Biochemist: The target is an IrrE N-terminal-like domain-containing protein: MNKYEELLQDASDDNIRVYESFDLNGDSPSTIKIDGLYIDGNIALDKNLKTTAEKACVLAEELGHHYTSHGNIIDLTHVQSRKQEHQARFHGYNRLIGLCGIISAFKAGCQNTYEIAEHLHVTEDYFQQCINCYREKYGICTTVDNYVIYFIPNLTVGERI

The starting design is a 63-residue minibinder: QLKLIAVVYYKLNDGSYLRFKLYEDENGNVSLVRTNIDPDEDEDDIDASSYEKDYVTIAPPVQ

The predicted pose of the binder on its target:
């Protein structure tokens, strides 16, 4: 079962309905592009998402809103709303990737962001955003069990004995 | 007959909103209506005009 199918099952288990057929952007000029929406236990994914990796990344973020945000107004200009967006993204990153996912990719022999993203079944852009977020949070490196993950100068994983 | 089941607003930098309303009919078919709401517009007037929604899509839920 791929990551997208797992997320759909998780949504179903929590009585969250997911819709894939809506055109969230329409033909009208728009100042923002919207890939997904969370609305009171309903998630809409834009119908123009092409791959299951894209859908998984968007769905993970919208599920993040279910677990982390409240209210029906998203103020993209307010600091509180930006924190809610960050929390939802961070929830999704930990769910689809996580520090353990990075370790898993290196243990599998992945050598670049493309191979890591394919191993994790996410988009390369989503993986890069996740790494940027973890770099800001953890700095040069962090430890998990007997592994050390370095984010600077480049992403690498070392094992301690 | 369409029943409103959910609504969300996205507030934009210029003070306008993108409003998404989710409706369900008696057969369980779901539709999503996106509306651009400019600053100082009255939502009741927009809804009464009922023309030109940004889009309407009807789809069953993903199972």
């Amino acid at each position: 079962m791929n990551k997208y199918e797992e997320l759909l099952q998780d949504a179903s288990d929590d009585n969250i309905r997911v819709y894939e057929s809506f055109d969230l952007n329409g033909d009208s000029p728009s100042t923002i592009k919207i890939d997904g929406l969370y609305i009171d236990g309903n998630i809409a994914l834009d119908k123009n998402l092409k791959t299951t990796a894209e859908k998984a990344c968007v769905l993970a973020e919208e599920l993040g809103h279910h677990y982390t945000s409240h209210g029906n107004i998203i103020d993209l200009t307010h600091v509180q709303s930006r924190k809610q967006e960050h929390q939802a993204r961070f929830h999704g990153y930990n769910r689809l990737i996580g520090l353990c996912g990075i370790i898993s990719a290196f243990k599998a022999g992945c050598q670049n962001t493309y191979e890591i993203a394919e191993h994790l079944h996410v988009t390369e852009d989503y993986f890069q955003q996740c790494i940027n977020c973890y770099r800001e949070k953890y700095g040069i490196c962090t430890t998990v069990d007997n592994y050390v993950i370095y984010f600077i100068p480049n992403l690498t994983v070392g094992e301690r004995i | 007959q369409l029943k409103l089941i959910a609504v969300v607003y996205y507030k934009l930098n210029d003070g306008s909103y993108l409003r998404f309303k989710l409706y369900e009919d008696e057969n369980g078919n779901v539709s999503l209506v996106r509306t651009n709401i400019d600053p100082d517009e009255d939502e009741d007037d927009i809804d009464a005009s009922s023309y030109e929604k940004d889009y309407v899509t009807i789809a069953p839920p993903v199972q």

Where do they meet?

Structural biologist: The binder's sheet covers a hydrophobic patch around target Phe22, Leu37 and Ile39. Its first strand pairs with the target backbone near Ile74, and its tail reaches target Val18. All structures and outcomes here are computed, with each candidate judged on its predicted interface rather than by experiment. The parent is the best design so far.

Biochemist: Binder Thr57 rests against target Phe22. What does Thr57 to Val do?

Structural biologist: It scores below the parent and cannot be placed reliably. Valine has nearly the same shape, so the hydroxyl may matter.

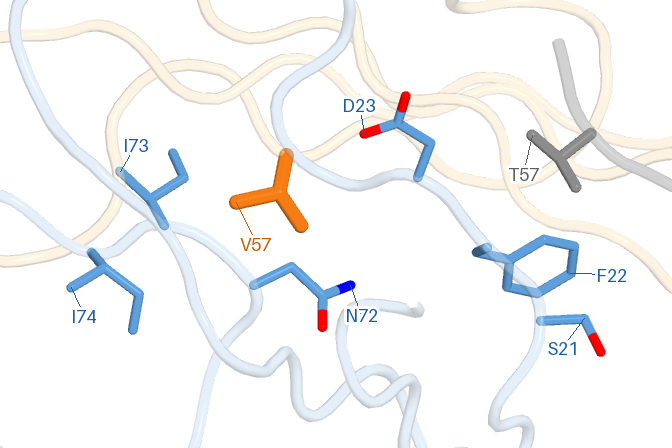
Thr57 to Val, overlaid on the parent's pose near target Phe22 and Asp23, with the old side chain gray, the new orange and target residues blue. Only one of the repeated predictions is pictured each time, with dashes for its possible hydrogen bonds; the text counts only contacts that most of the models share.

Biochemist: And Leu32 to Val, in the third strand, where leucine also meets target Phe22?

Structural biologist: Predicted affinity decreases sharply, and the binding position becomes uncertain. Valine is probably too short to fill the space beside that ring.

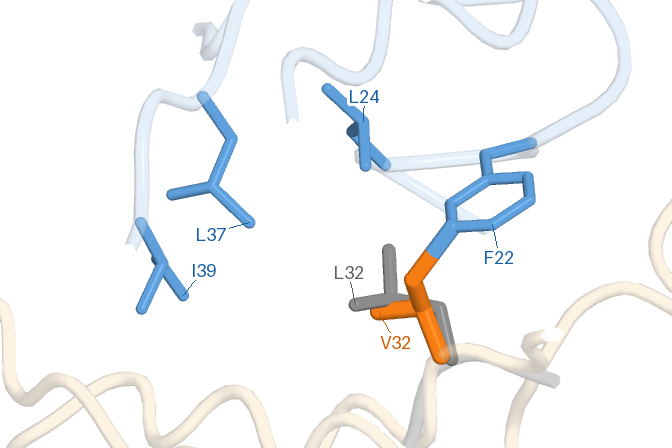
Leu32 to Val, with target Phe22, Leu24, Leu37 and Ile39.

Biochemist: What about Val8 to Ile, Ser31 to Ile and Tyr55 to Phe together?

Structural biologist: Val8 contacts target Ile39 and Asn72, Ser31 grazes target Phe22, and Tyr55 meets target Asp23. The candidate scores about level with the parent. Ile8 keeps target Ile39, Ile31 has no lasting contact, and Phe55 lies against target Asp23 and Gly26, suggesting the tyrosine hydroxyl is dispensable here.

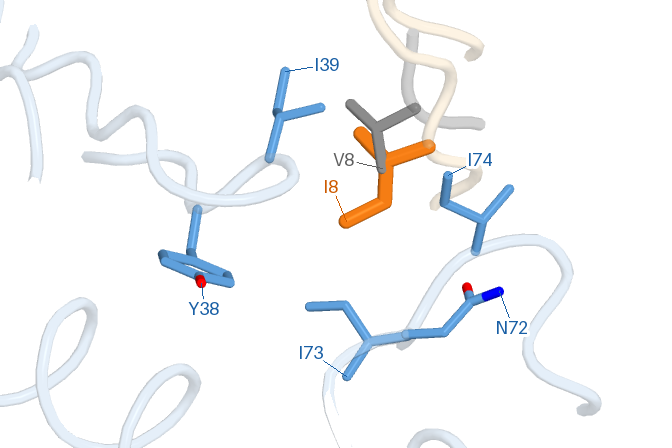
Val8 to Ile, with target Ile39 and Asn72.

Biochemist: Binder Ala6, in the first strand, sits against target Ile39. What about Ala6 to Gly?

Structural biologist: Predicted affinity increases greatly, making this the parent. Gly6 only brushes target Ile39 and Asp40, but binder Leu22 now reaches Ile39, Lys11 meets target Thr77, and Glu24 forms a salt bridge with target Arg17. Removing the methyl may let the sheet settle more snugly.

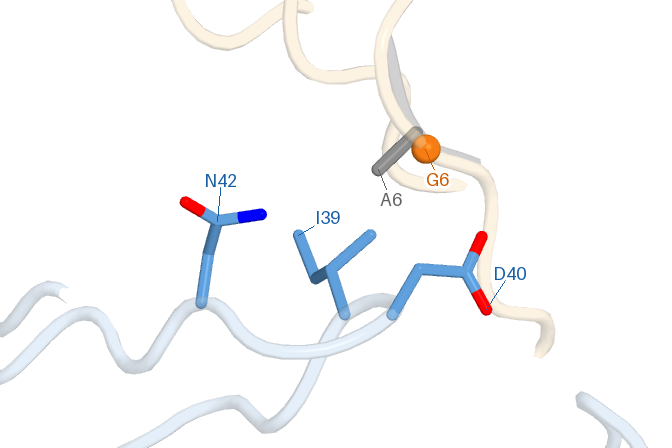
Ala6 to Gly, with target Ile39, Asp40 and Asn42.

Biochemist: How do Lys11 to Gln, Phe20 to Leu and Val62 to Ala fare?

Structural biologist: Lys11 pairs with the target backbone and contacts Asp75 and Thr77 there, while Phe20 and Val62 cover target Leu37 and Tyr19, respectively. The candidate scores far below the parent, with no dependable placement. Lost hydrophobic bulk is plausible, but no single change can be blamed.

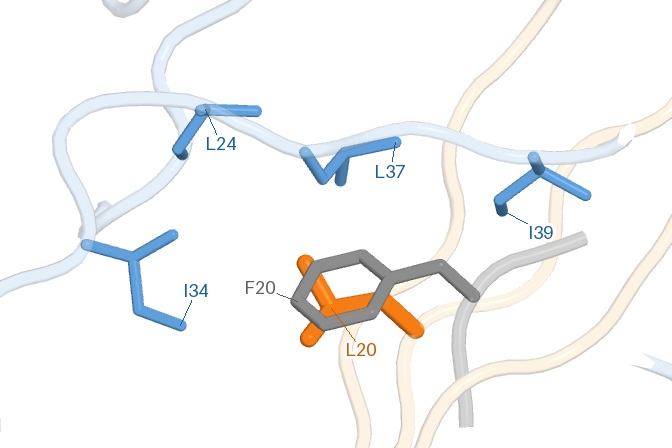
Phe20 to Leu, with target Leu24, Ile34 and Leu37.

Biochemist: And Tyr9 to Val, Asp44 to Phe and Ile58 to Thr?

Structural biologist: Tyr9 touches target Ile73 and pairs with the backbone on either side, Asp44 has no stable contact, and Ile58 skims target Phe22. Predicted affinity is essentially unchanged, so the parent stays. Val9 pairs with target His78 and Gln80 instead, while the other two gain no contacts. One backbone pairing may compensate for the other.

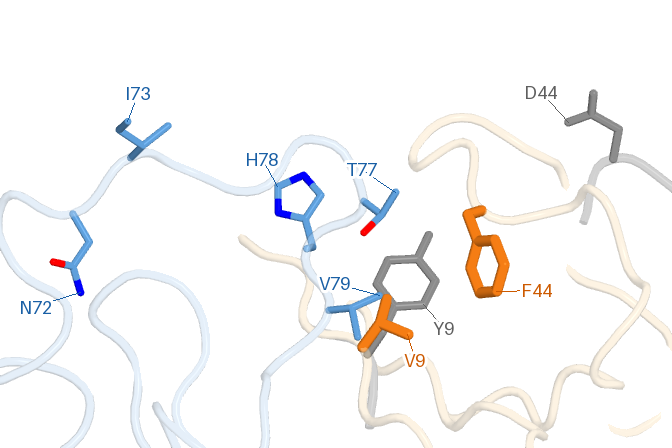
Tyr9 to Val and Asp44 to Phe, with target Ile73, His78 and Val79.

Biochemist: What happens with Gly6 to Ala, Tyr9 to Met and Asn36 to Asp?

Structural biologist: Gly6 and Asn36 lightly touch target Ile39 and Pro29, respectively, and Tyr9 pairs with target Asn72 and Ile74. This scores far below the parent. The binder shifts, with Ala6 against target Ile39, Met9 paired with target His78 and Gln80, and Asp36 hydrogen-bonded to target Ser28. Binder Leu22 loses Ile39, so the restored methyl is a suspect, though not isolated here.

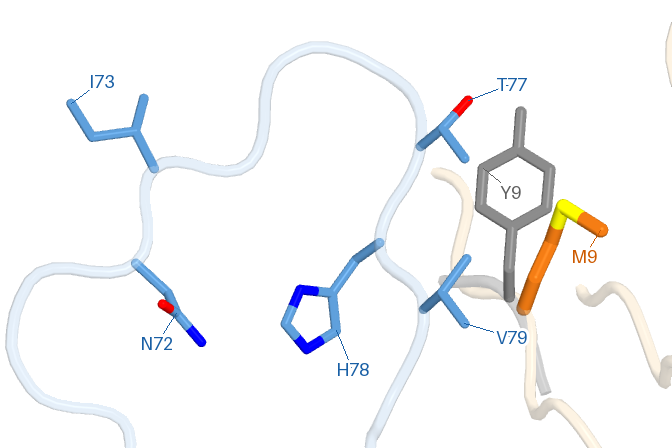
Tyr9 to Met, with target Ile73, His78 and Val79.

Biochemist: In this parent, Thr57 touches target Phe22 and hydrogen-bonds to the backbone of target Asp23. What about Thr57 to Lys?

Structural biologist: Predicted affinity decreases. Lysine loses that bond and scarcely reaches Phe22. Taken with valine, this suggests the site prefers something both compact and polar.

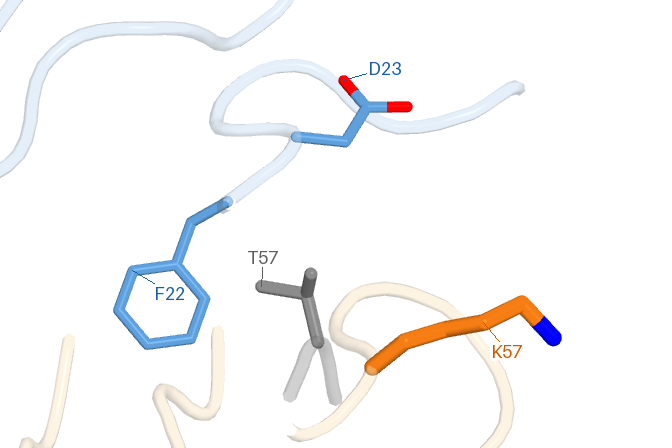
Thr57 to Lys, with target Phe22 and Asp23.

Biochemist: Binder Ile37 has no persistent target contact. What does Ile37 to Val do?

Structural biologist: The candidate scores below the parent. Valine finds no partner either, and contacts elsewhere rearrange, with binder Leu22 leaving target Phe22. The contacts offer no clear explanation.

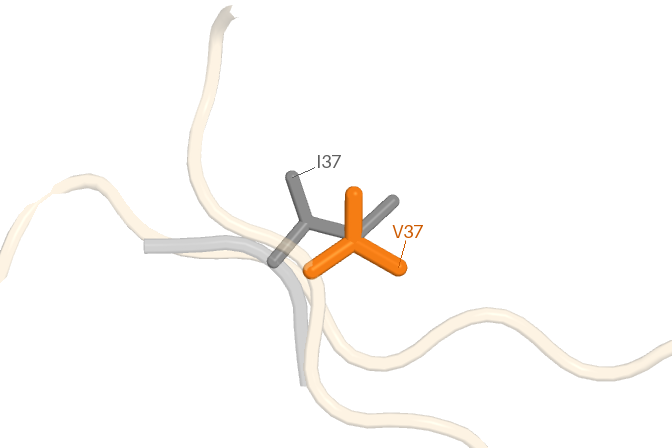
Ile37 to Val, with no target residue near enough to draw.

Biochemist: And Glu24 to Pro, where the binder's glutamate forms a salt bridge with target Arg17?

Structural biologist: Predicted affinity holds about steady, and the parent is kept. Proline gives up the bridge, which presumably contributes little, as is common when water competes for charged groups.

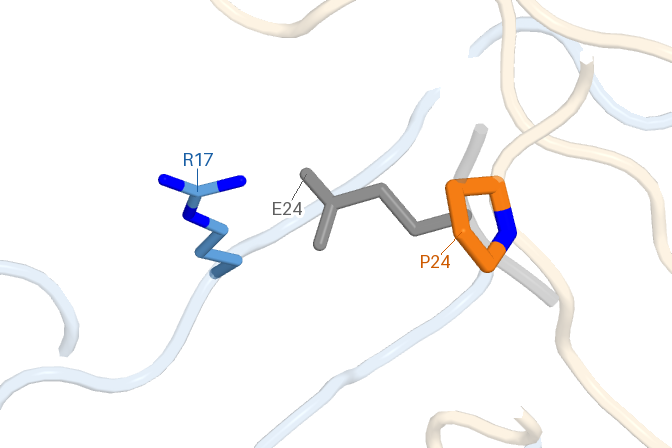
Glu24 to Pro, with target Arg17.

Biochemist: Binder Leu32 now contacts target Phe22 and Leu37. How about Leu32 to Tyr?

Structural biologist: It scores far below the parent, and no trustworthy arrangement emerges. Tyrosine may be too bulky or polar. With valine also disfavored, this hydrophobic spot seems to need a close fit.

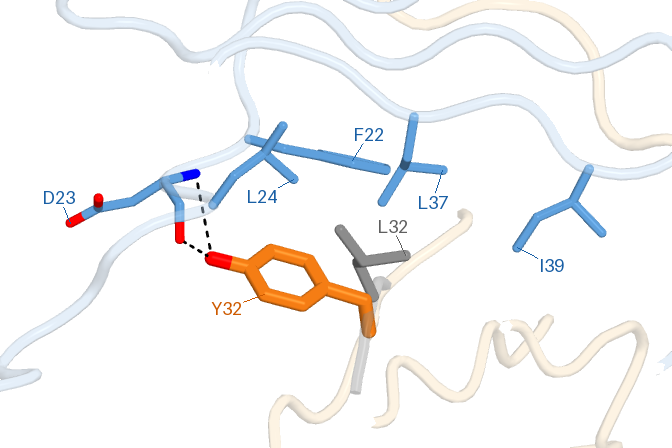
Leu32 to Tyr, with target Phe22, Leu24 and Leu37.

Biochemist: What of Val8 to Ala, Tyr9 to Ile and Asn13 to Pro?

Structural biologist: Val8 meets target Ile39, Tyr9 pairs with target Asn72 and Ile74, and Asn13 brushes the target loop around Thr77. Predicted affinity decreases. Ala8 and Ile9 preserve their contacts and Pro13 reaches target Ile32, but binder Tyr10, Lys11 and Leu22 each lose an interaction. Together the changes may seat the sheet less well.

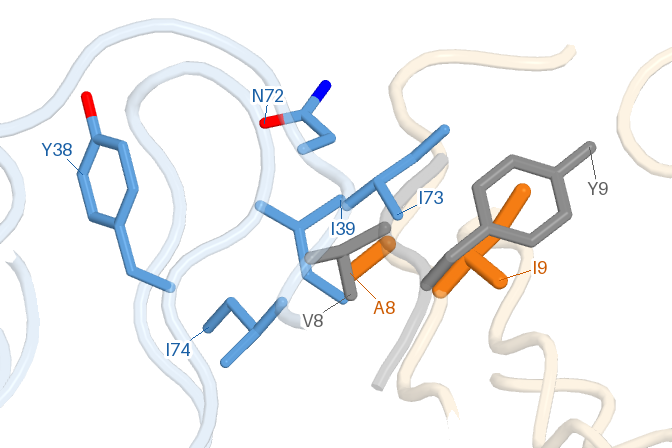
Val8 to Ala and Tyr9 to Ile, with target Ile39, Asn72 and Ile74.

Biochemist: Binder Arg34 hydrogen-bonds to the target backbone at Leu24, Gly26 and Asp27, and touches target Ser28. What does Arg34 to Ile do?

Structural biologist: That scores below the parent. Isoleucine leans on target Leu24, but its side chain cannot donate hydrogen bonds, which probably accounts for the loss.

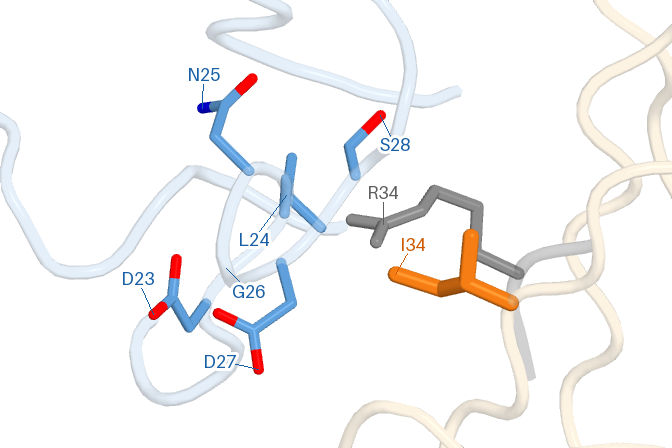
Arg34 to Ile, with the target loop from Asp23 to Ser28.

Biochemist: And Arg34 to Val, facing the same loop?

Structural biologist: Predicted affinity decreases here too. Valine makes no lasting contact, the binder shifts, and its Tyr9 and Thr57 lose bonds to the target backbone. Arginine may help fix the binder's orientation.

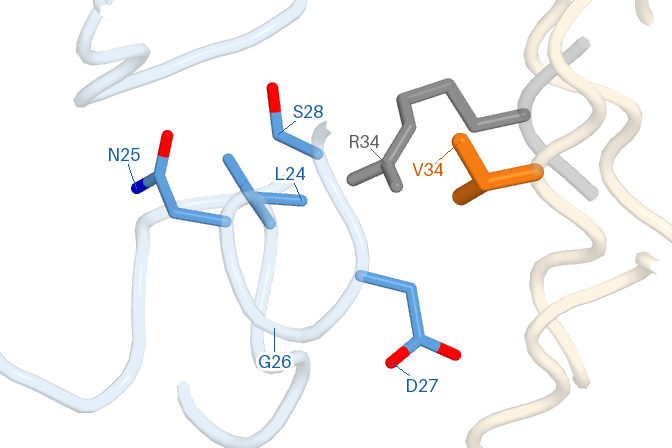
Arg34 to Val, with the target loop from Leu24 to Ser28.

Biochemist: What about Tyr10 to Arg, Ile58 to Thr and Ala59 to Gly?

Structural biologist: Tyr10 lies among target Ile34, Leu37, Ile74 and Leu76 and bonds to the target backbone at Gly36. Ala59 contacts target Phe22, which Ile58 grazes. The candidate scores above the parent, and all three changes carry forward. Arg10 keeps Gly36 and Leu37 and adds salt bridges to target Glu62 and Glu85, while Thr58 and Gly59 skim target Ser21 and Phe22. Charge pairing could explain the gain, but its share is not isolated.

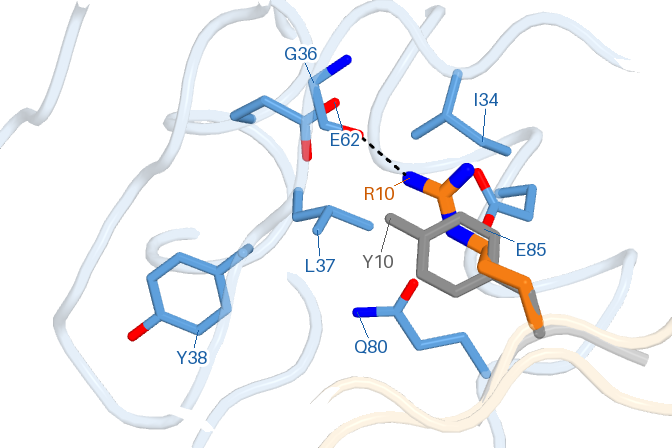
Tyr10 to Arg, with target Gly36, Leu37, Glu62 and Glu85.

Biochemist: And Gly6 to Ala, Tyr55 to Lys and Gly59 to Ala?

Structural biologist: Both glycines make only glancing contacts, while Tyr55 bonds to the target backbone at Asp23 and lies against target Gly26 and Asp27. There is a large decrease in predicted affinity. Lys55 loses that loop, Ala59 grazes target Val18, and Ala6 meets target Ile39 as binder Leu22 again loses it. The added methyl at position 6 and the missing ring may both contribute.

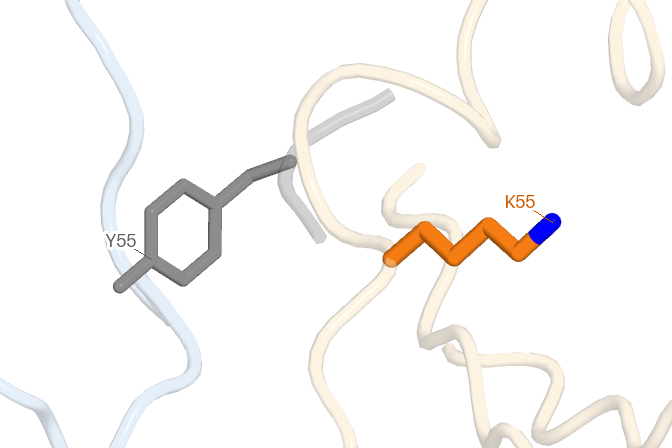
Tyr55 to Lys, with the parent overlaid on the candidate's pose and no target residue near enough to draw.

Biochemist: Binder Arg34 currently bonds to the backbone of target Leu24 and Gly26. How does Arg34 to Leu fare?

Structural biologist: It scores far below the parent. Leucine only brushes target Leu24 and Ser28, and binder Val7 loses its bond to target Asp40. Hydrophobic side chains apparently cannot replace arginine's long polar reach.

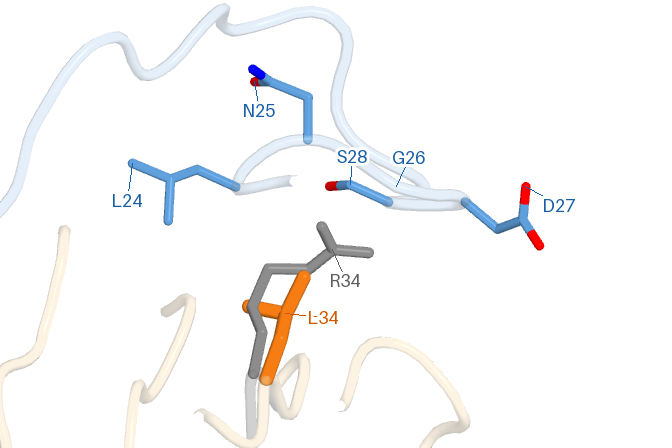
Arg34 to Leu, with target Leu24, Gly26 and Ser28.

Biochemist: The binder's terminal Gln63 has no stable target contact. What about Gln63 to Asn?

Structural biologist: Predicted affinity increases, and this becomes the parent. Asn63 hydrogen-bonds to target Ser12 and the target backbone at Ile16 and Val18, while its own backbone bonds to target Arg17. Being one methylene shorter probably places the amide where it can fasten the tail.

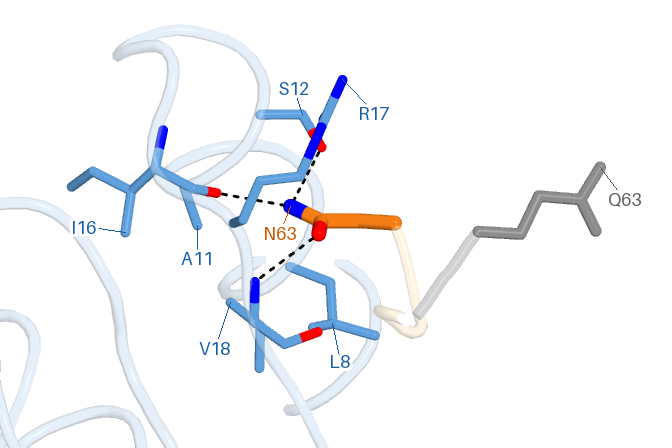
Gln63 to Asn, with target Ser12, Ile16, Arg17 and Val18.

Biochemist: And Tyr55 to Arg, where tyrosine still engages target Asp23, Gly26 and Asp27?

Structural biologist: The candidate scores below the parent. Arginine finds no steady partner, and binder Thr57 loses target Phe22. Since phenylalanine is tolerated in an earlier combination, the loop seems to favor a flat ring over a flexible, charged chain.

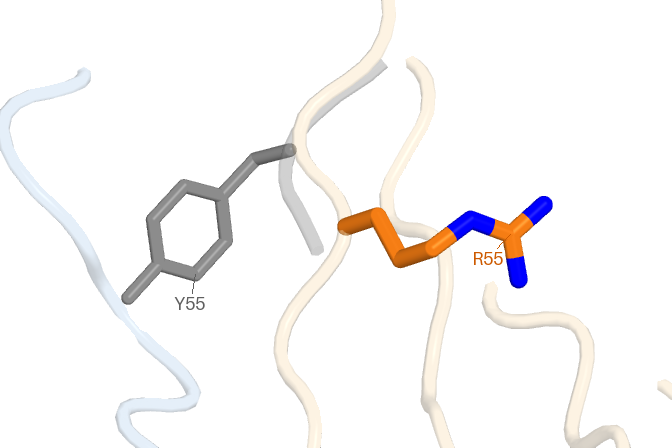
Tyr55 to Arg, with the parent overlaid on the candidate's pose and no target residue near enough to draw.

Biochemist: Which design is best overall?

Structural biologist: The one carrying Ala6 to Gly, Tyr10 to Arg, Ile58 to Thr, Ala59 to Gly and Gln63 to Asn. It scores far above the start, with a confidently predicted interface: QLKLIGVVYRKLNDGSYLRFKLYEDENGNVSLVRTNIDPDEDEDDIDASSYEKDYVTTGPPVN

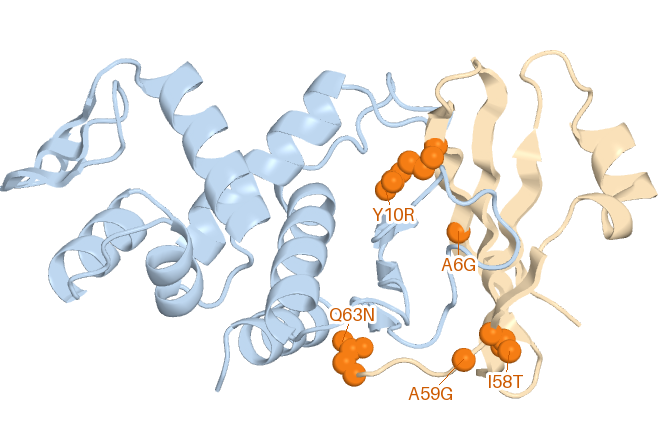
The final complex, with the target pale blue, the binder pale orange and side chains that differ from the start as orange spheres.

Biochemist: So what does this target want from a binder?

Structural biologist: The predictions favor a closely fitted hydrophobic face, with binder Val8, Phe20, Leu22 and Leu32 covering target Ile39, Leu37 and Phe22, and glycine leaving room at position 6. Along the target loop from Phe22 to Asp27, they favor binder Arg34 for backbone hydrogen bonds, an aromatic ring at 55 and a small hydroxyl-bearing residue at 57.

Binder position 9 pairs through its backbone and seems more tolerant. Arginine suits position 10, although its salt bridges do not persist in the final model, and a short amide at 63 secures the tail. The predictions argue against alanine at 6, valine or tyrosine at 32, aliphatic residues at 34, valine at 57, and long positive side chains at 55 or 57.